Side-chain swaps in a minibinder against single-stranded DNA-binding protein

A valine near the N terminus, in a strand rich in branched hydrophobic residues, marked the site on this target, single-stranded DNA-binding protein. The binder was a three-helix design of 64 residues. All structures and binding effects described here were predicted by computation, not measured in a laboratory.

Target: MNKVVLIGRLTRDPELRFTAGSGTAVATFTLAVDRQFKNKDGQKEADFINIVVWNKLAELVSNYLVKGRQVAIAGRIQTRSYEGNDGQKRYVTEVVAEDVQFLGTREGTGGGSGSKFPSDDVPGFGGGDNDFSPIDGDDDIPF

Starting binder: SREFEELARRNLYFGDARSLSPADRRAVVRFFRRLLARGEPGEARVVLERGYRAFLRSLAAEAQ

Co-folded model of the target and the binder:
Amino acid sequence: MNKVVLIGRLTRDPELRFTAGSGTAVATFTLAVDRQFKNKDGQKEADFINIVVWNKLAELVSNYLVKGRQVAIAGRIQTRSYEGNDGQKRYVTEVVAEDVQFLGTREGTGGGSGSKFPSDDVPGFGGGDNDFSPIDGDDDIPF
Amino acid sequence: SREFEELARRNLYFGDARSLSPADRRAVVRFFRRLLARGEPGEARVVLERGYRAFLRSLAAEAQ
């Protein structure tokens, strides 16, 4: 089974493209994800993960996400190969996003109901559950 | 290679949860709960449960 959850920030604005054949929407961006552990020298490192988003979700993320935006992503890991400069095979690890939760609202103000892109008020994305239900959401943090 | 193997083995990748605002922490909790409520089968559910617990543990470390 292949499932991964990431939390990180976009390193640049998403690039939205459409496939030549079917016209399917594809958005790509790179997510900077800090590691939990320090390296041998006691320094914290970041991983840069290529994110691929398809169809309706691609258009949504390209409209709502910009460089520096924080997001949580659930998806699947994919490895693809391509030829390098001299014909050598190279491998790229990508995550195909299935669910996206926008984070890092501009103000972070409580009750910012007028904001176009509040992380708490955004309609549900990805796999399809409606996340507007206050009953499921609880207003407390379980810690 | 090494990065790919580590990512695949962990299935969960986030930095310091304490860097998130309180609203963002709540949004991530809600995100995990929504995913778990969707009833993913098998190993996907295990990964999501492990991730949720790891996130909550990261938040609790702030309370110390």
């Amino acid at each position: 089974m292949n499932k991964v959850v990431l939390i990180g920030r976009l390193t640049r604005d998403p690039e939205l493209r459409f496939t030549a054949g079917s016209g399917t929407a594809v958005a790509t961006f790179t997510l900077a994800v800090d590691r939990q552990f320090k390296n041998k020298d006691g320094q914290k490192e970041a991983d840069f993960i290529n994110i691929v988003v398809w169809n309706k979700l691609a258009e949504l993320v390209s409209n709502y996400l910009v460089k520096g935006r924080q997001v949580a992503i659930a998806g699947r890991i994919q490895t693809r190969s391509y030829e390098g400069n001299d014909g050598q095979k190279r491998y790229v690890t990508e995550v195909v996003a299935e669910d996206v939760q926008f984070l890092g609202t501009r103000e972070g103000t409580g009750g910012g109901s007028g904001s176009k892109f509040p992380s708490d008020d955004v309609p549900g994305f990805g796999g399809g559950d409606n996340d507007f239900s206050p009953i499921d959401g609880d207003d407390d943090i379980p810690f | 290679s090494r990065e790919f193997e580590e990512l695949a083995r962990r299935n969960l990748y986030f930095g310091d949860a304490r860097s998130l605002s309180p609203a963002d922490r709540r949004a991530v909790v809600r995100f995990f709960r929504r995913l778990l409520a969707r009833g993913e089968p098998g190993e996907a559910r295990v990964v999501l449960e492990r991730g949720y617990r790891a996130f909550l543990r990261s938040l609790a470390a702030e309370a110390q």

In the starting model, the binder's first loop made backbone hydrogen bonds to that valine, V5, and to target I7. Helix 1 reached target I77 and T93, helix 2 covered target A72 to A74 and D99 to L103, and helix 3 lay against target K3. Each mutant was compared with the baseline, the best design up to that point, and its swaps were kept only where stated.

Mutant 1 combined A to E at position 8, V to L at 28, R to N at 38 and L to V at 59, and was predicted to be strongly deleterious. It could not be placed reliably on the target. Binder V28 had rested against target I7 and L103, and binder R38 had formed a salt bridge with target D99. Crowding or the lost charge may have mattered, but neither was isolated.

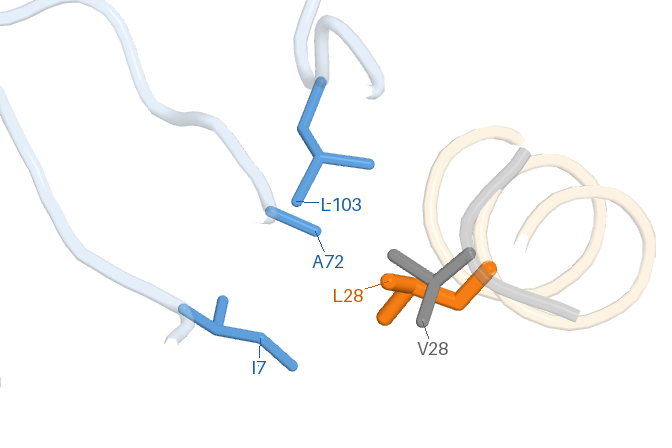
V to L at position 28, with the old side chain gray, the new one orange and target I7, A72 and L103 blue. In every panel, a dashed line is a polar contact in that particular model; the discussion ignores those that don't recur across predictions.

Mutant 2 carried R to F at position 26, R to P at 33, E to N at 40 and F to L at 55. Predicted binding was much weaker, with no dependable pose. The swaps removed the charges that had paired with target D138 and K3, took a ring away from target I7, and put a potentially disruptive proline in helix 2.

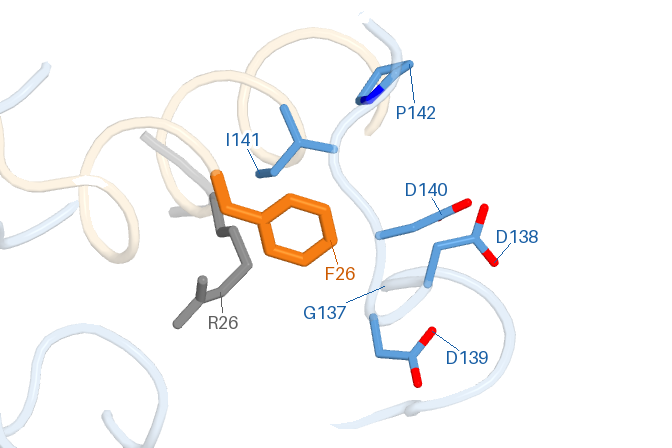
R to F at position 26, overlaid on the earlier pose, with target G137 to P142.

Mutant 3, with R to H at position 30, R to S at 34, and L to P at both 35 and 48, was predicted to be highly deleterious. The old residues had contacted target D120, Q101, D99 and K3, respectively, and no clear binding mode remained. Proline lacks the amide hydrogen that a helix needs, so the fold itself may have suffered.

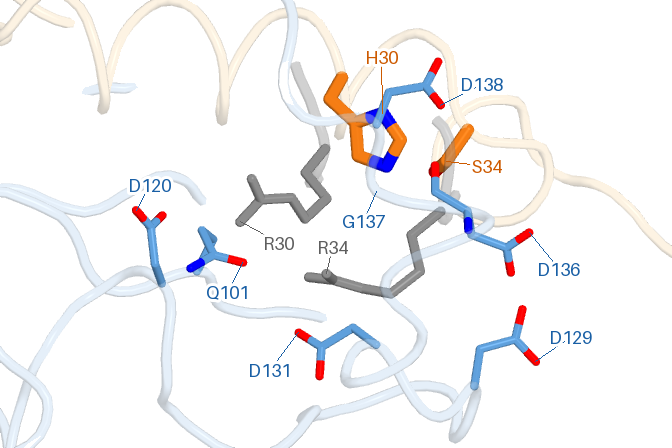
R to H at position 30 and R to S at 34, overlaid on the earlier pose, with target Q101, D120 and G137.

Mutant 4, G to P at position 15, was predicted to be neutral. In the binder's loop, glycine had made a backbone hydrogen bond to target D34, whereas proline leaned on target I7. The nonpolar contact perhaps offset the lost bond.

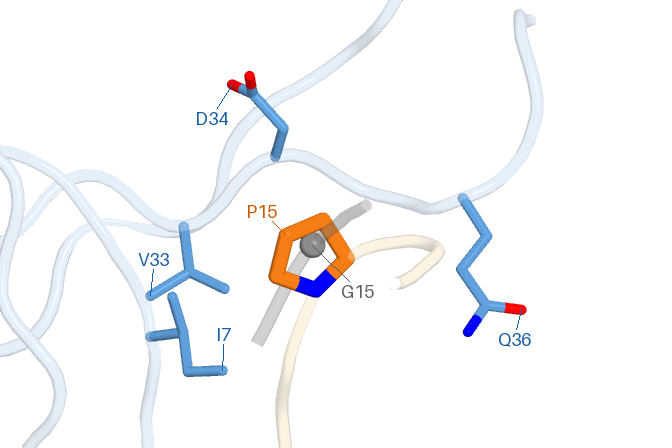
G to P at position 15, with target I7, V33, D34 and Q36.

Mutant 5 swapped L to G at position 12, and predicted binding was stronger. The loop leucine had pressed against target V5, which glycine only grazed. The binder shifted: its F14 replaced its N11 and Y13 in backbone bonding to V5, and its F4 reached target V95. Glycine's flexibility may have let the loop settle more comfortably. This became the baseline.

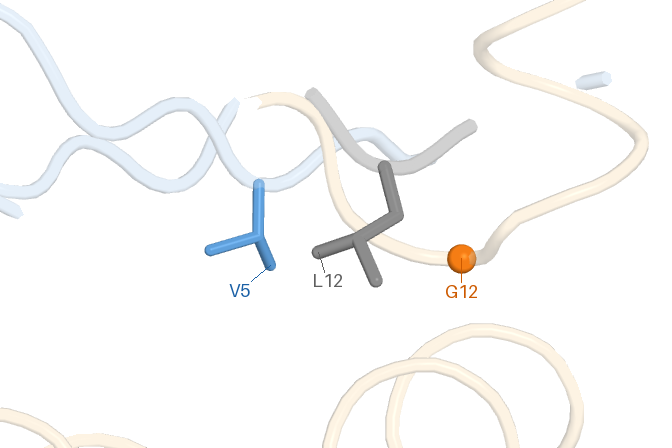
L to G at position 12, with target V5.

Mutant 6 brought Y to V at position 13, V to Y at 28, F to H at 31 and V to N at 47. Predicted binding was far weaker, and the binder's placement was uncertain. Binder F31 had covered target A72 to A74, D99 and Q101, while binder Y13 and V28 had both met target I7. The changes in shape and polarity probably spoiled this largely nonpolar fit.

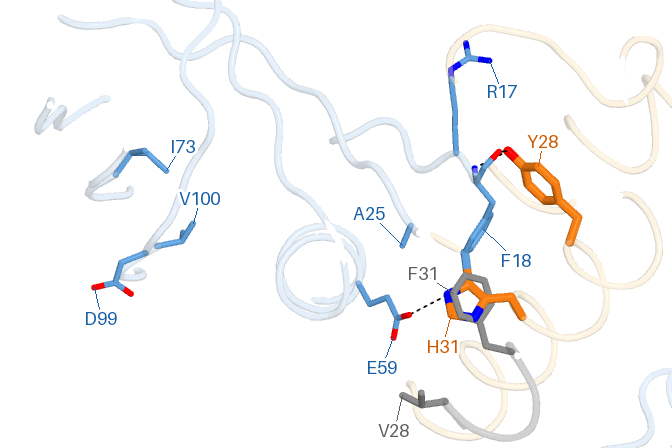
F to H at position 31 and V to Y at 28, with target R17, F18, I73, D99 and V100.

Mutant 7 combined F to Y at position 4, G to P at 15, A to S at 23 and V to A at 47, and was predicted to be beneficial. In a shifted pose, Y4 in helix 1 kept phenylalanine's contacts with target I49 and T93 and added hydrogen bonds to the backbone of target N50 and T93. Binder P15 met target I7, binder S23 no longer touched target D120, and binder A47 stayed against target K3. The new hydroxyl was a plausible contributor, though it was not tested alone. All four swaps entered the baseline.

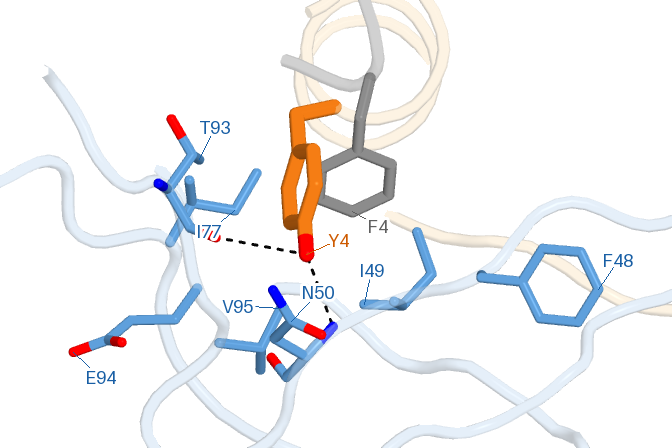
F to Y at position 4, with target I49, N50, T93 and E94.

Mutant 8, A to R at position 8, was predicted to be strongly deleterious. Both side chains merely brushed target I77, but the binder moved and its Y4 lost the hydrogen bond to target T93. A long, charged residue may have fitted poorly where helix 1 faced hydrophobic surface.

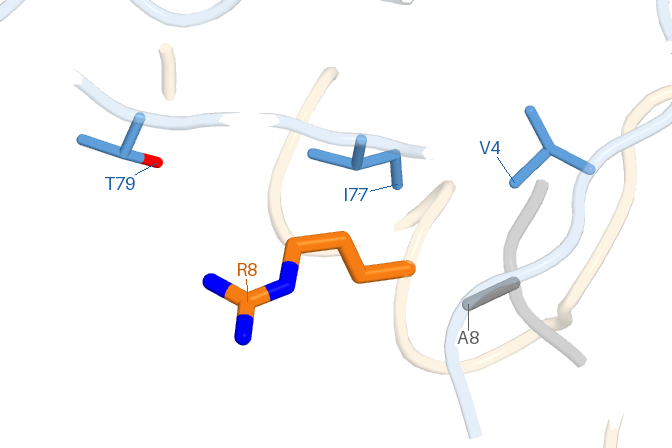
A to R at position 8, with target V4, I77 and T79.

In mutant 9, F to M at position 32 made predicted binding much weaker. The ring in helix 2 had sat against target V5, and methionine gave no trustworthy pose. Hydrophobicity alone was apparently no substitute for a broad, rigid side chain.

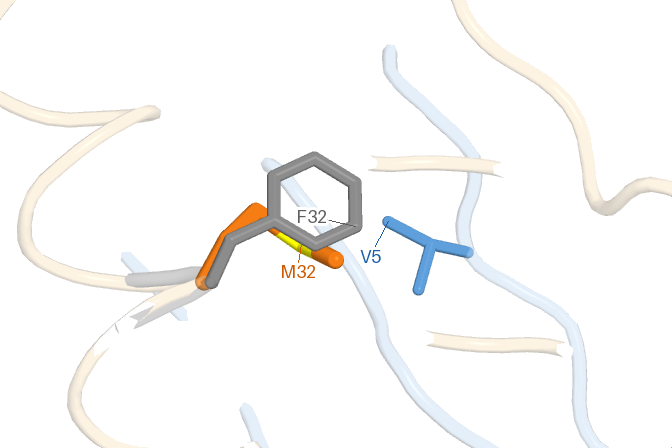
F to M at position 32, overlaid on the earlier pose, with target V5.

Mutant 10, Y to N at position 4, was predicted to be highly deleterious. Tyrosine's packing and its hydrogen bonds to target N50 and T93 gave way to glancing contact with target D47 and I77 in an altered pose. Asparagine can form hydrogen bonds, but probably lacked the reach and nonpolar surface.

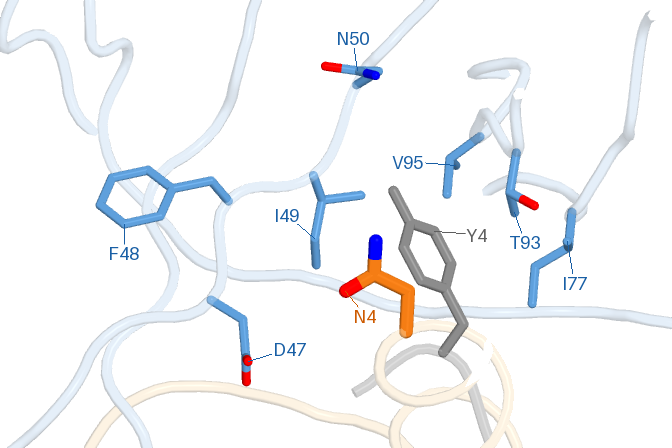
Y to N at position 4, with target D47, I49, N50, I77 and T93.

Mutant 11 swapped R to Y at position 33, and predicted binding was weaker. This helix 2 residue traded a salt bridge with target D138 for contact with target I141. The binder shifted, and its N11 lost a hydrogen bond to target K3. A positive charge may have suited the target's acidic tail better than a ring.

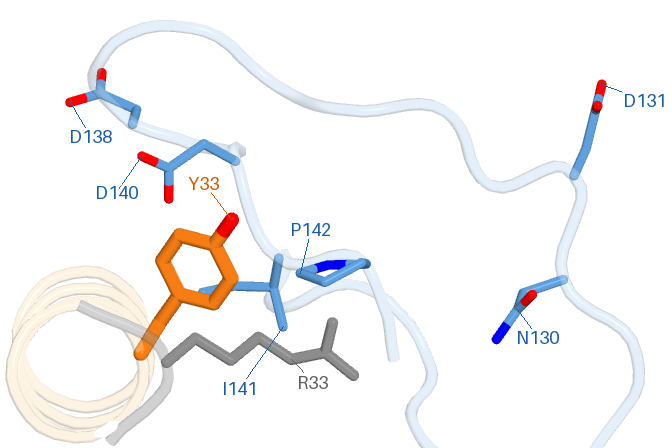
R to Y at position 33, with target D138, D140 and I141.

Mutant 12 carried F to V at position 14, P to S at 15, R to K at 38 and A to V at 47, and was predicted to be strongly deleterious. Lysine preserved the salt bridge to target D99. In the loop, however, valine lost phenylalanine's hold on target V5 and I7, and serine left I7 to bond with the backbone of target K44. The loss of loop packing was a plausible cause.

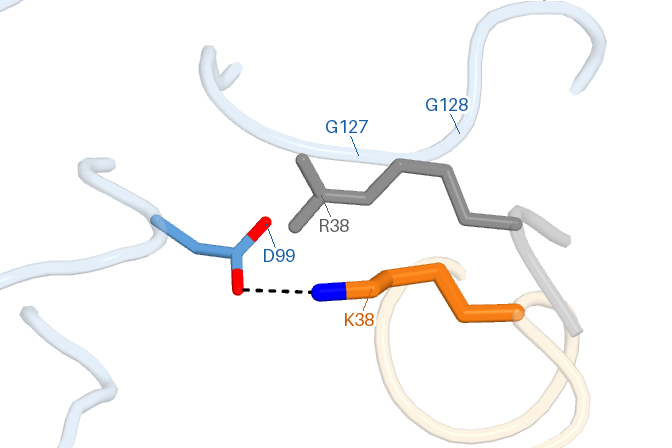
R to K at position 38, with target D99, G127 and G128.

Mutant 13 had Y to F at position 13, D to R at 24, R to Q at 34 and R to M at 38. Predicted binding was far weaker, without a well-defined complex. The old residues had made polar links to target D47, G104, Q101 and D99, respectively, and disturbing any of them could have contributed.

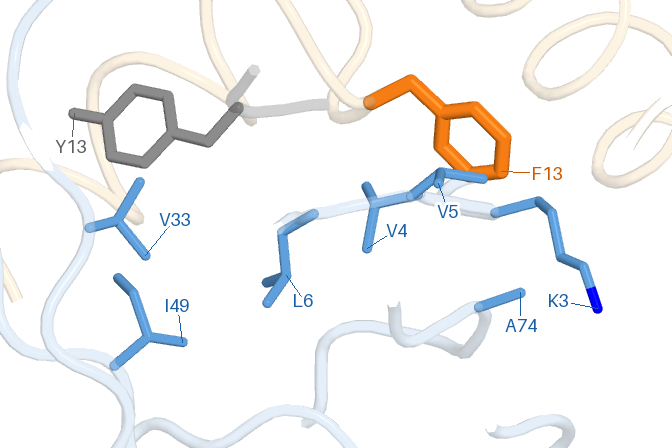
Y to F at position 13, overlaid on the earlier pose, with target V5, L6, V33 and I49.

Mutant 14, A to Y at position 60, was predicted to be highly deleterious. The helix 3 alanine had no lasting target contact, and tyrosine only skimmed target F132. The pose changed and helix 1 lost contacts, for reasons the local interactions did not explain.

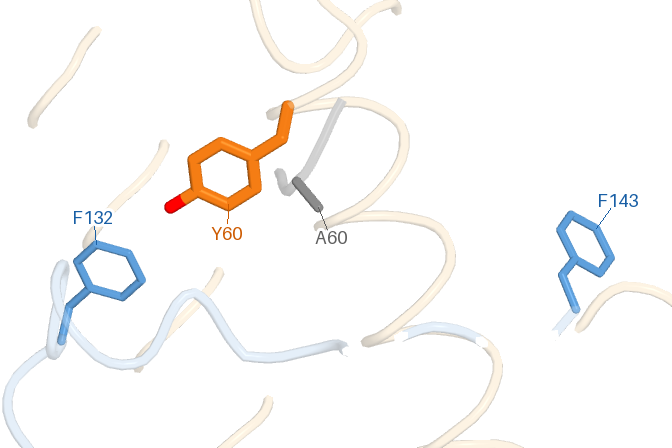
A to Y at position 60, with target F132 and F143.

With R to L at position 57, mutant 15 had much weaker predicted binding. Neither residue engaged the target from this spot in helix 3, yet the binder moved and lost contacts with target K3, I49 and I77. The effect was presumably indirect.

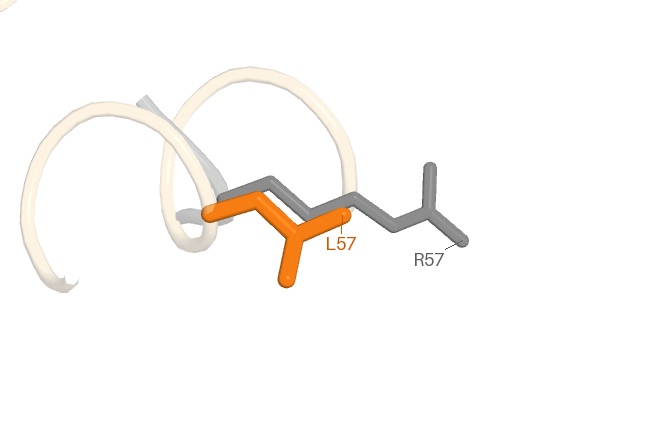
R to L at position 57, with the old binder overlaid on the new pose and no target residue near enough to draw.

Mutant 16, Y to E at position 4, was predicted to be strongly deleterious. No reliable pose remained once a carboxylate replaced the ring that had lain against target I49, T93 and E94. As with asparagine, lost aromatic packing was a likely reason, perhaps compounded by repulsion from E94.

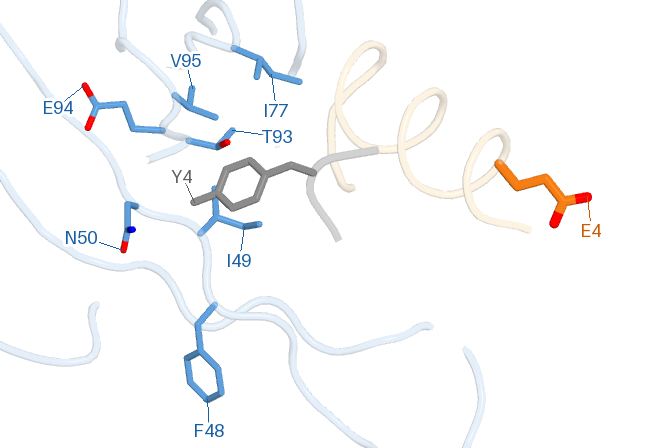
Y to E at position 4, overlaid on the earlier pose, with target I49, N50, T93 and E94.

Mutant 17 swapped F to D at position 32, and predicted binding was far weaker. The complex could not be modelled with confidence. A short, charged side chain was a poor chemical match for target V5, and the methionine result suggested that the ring's shape mattered too.

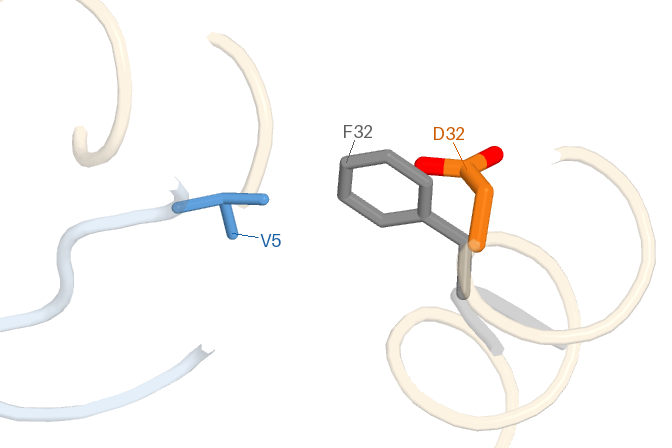
F to D at position 32, with target V5.

Mutant 18, G to A at position 51, was predicted to be beneficial. Glycine in helix 3 had made no consistent target contact, whereas alanine reached target V5, although binder A27 lost touch with target Q101. The methyl group probably filled a small hydrophobic gap and may also have steadied the helix. The swap joined the baseline.

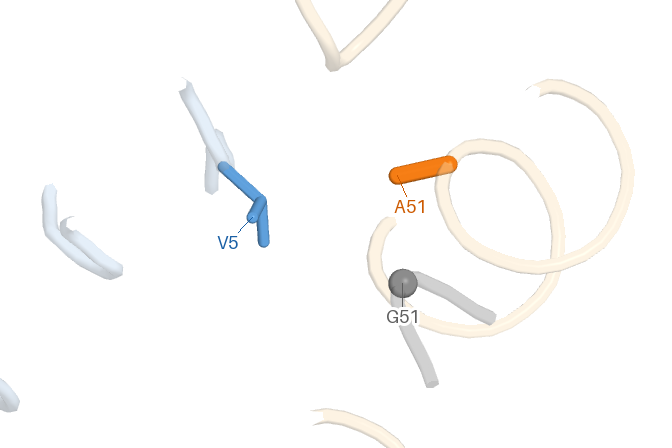
G to A at position 51, with target V5.

In mutant 19, E to A at position 3 made predicted binding stronger. The helix 1 glutamate had touched target I49 and held its negative charge close to target D47. Alanine gave up I49 but stayed against D47, presumably relieving the repulsion. This swap was kept.

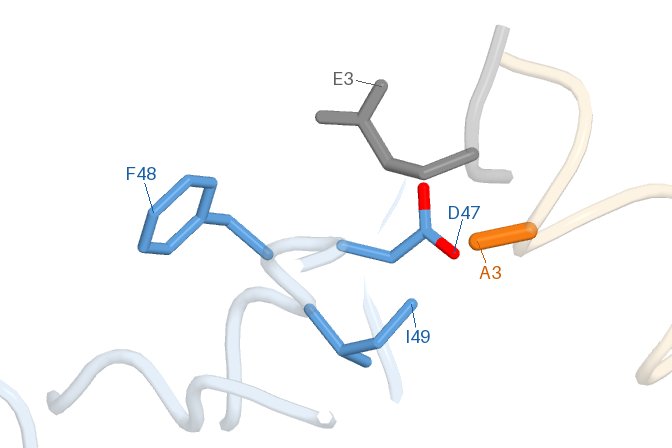
E to A at position 3, with target D47, F48 and I49.

Mutant 19 was the best design overall, with predicted binding much stronger than at the start and a confidently modelled interface. It differed from the starting binder in having A3, Y4, G12, P15, S23, A47 and A51.

Final binder: SRAYEELARRNGYFPDARSLSPSDRRAVVRFFRRLLARGEPGEARVALERAYRAFLRSLAAEAQ

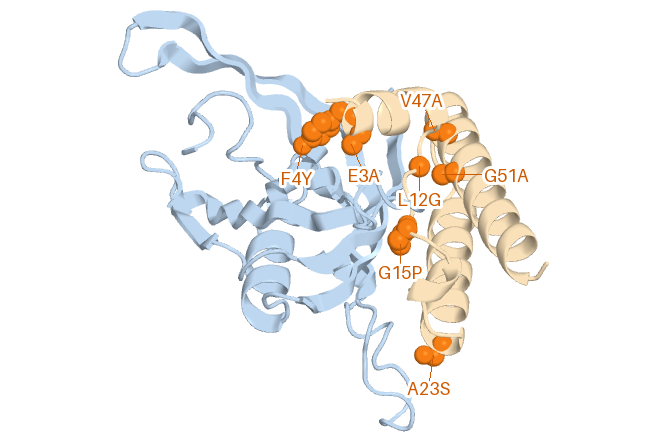
The whole final complex, with the target pale blue, the binder pale orange and the side chains that differ from the start as orange spheres.

The predictions favored a binder that paired its loop backbone with target V5 and I7 and surrounded them with nonpolar side chains. Single swaps supported phenylalanine at binder position 32, alanine at 51 and glycine at 12. In helix 1, they favored tyrosine at 4, for packing and hydrogen bonds around target I49, N50 and T93, and small, uncharged residues at 3 and 8. Aromatic residues at binder positions 13, 14 and 31, valine at 28 and a positive charge at 38 facing target D99 also carried the modelled interface, but were changed only in combination. The predictions argued against an acid beside target D47, removing the rings at 4 or 32, and probably prolines within helices. They also disfavored tyrosine at 33 or 60 and leucine at 57, even though these positions lay outside the final interface.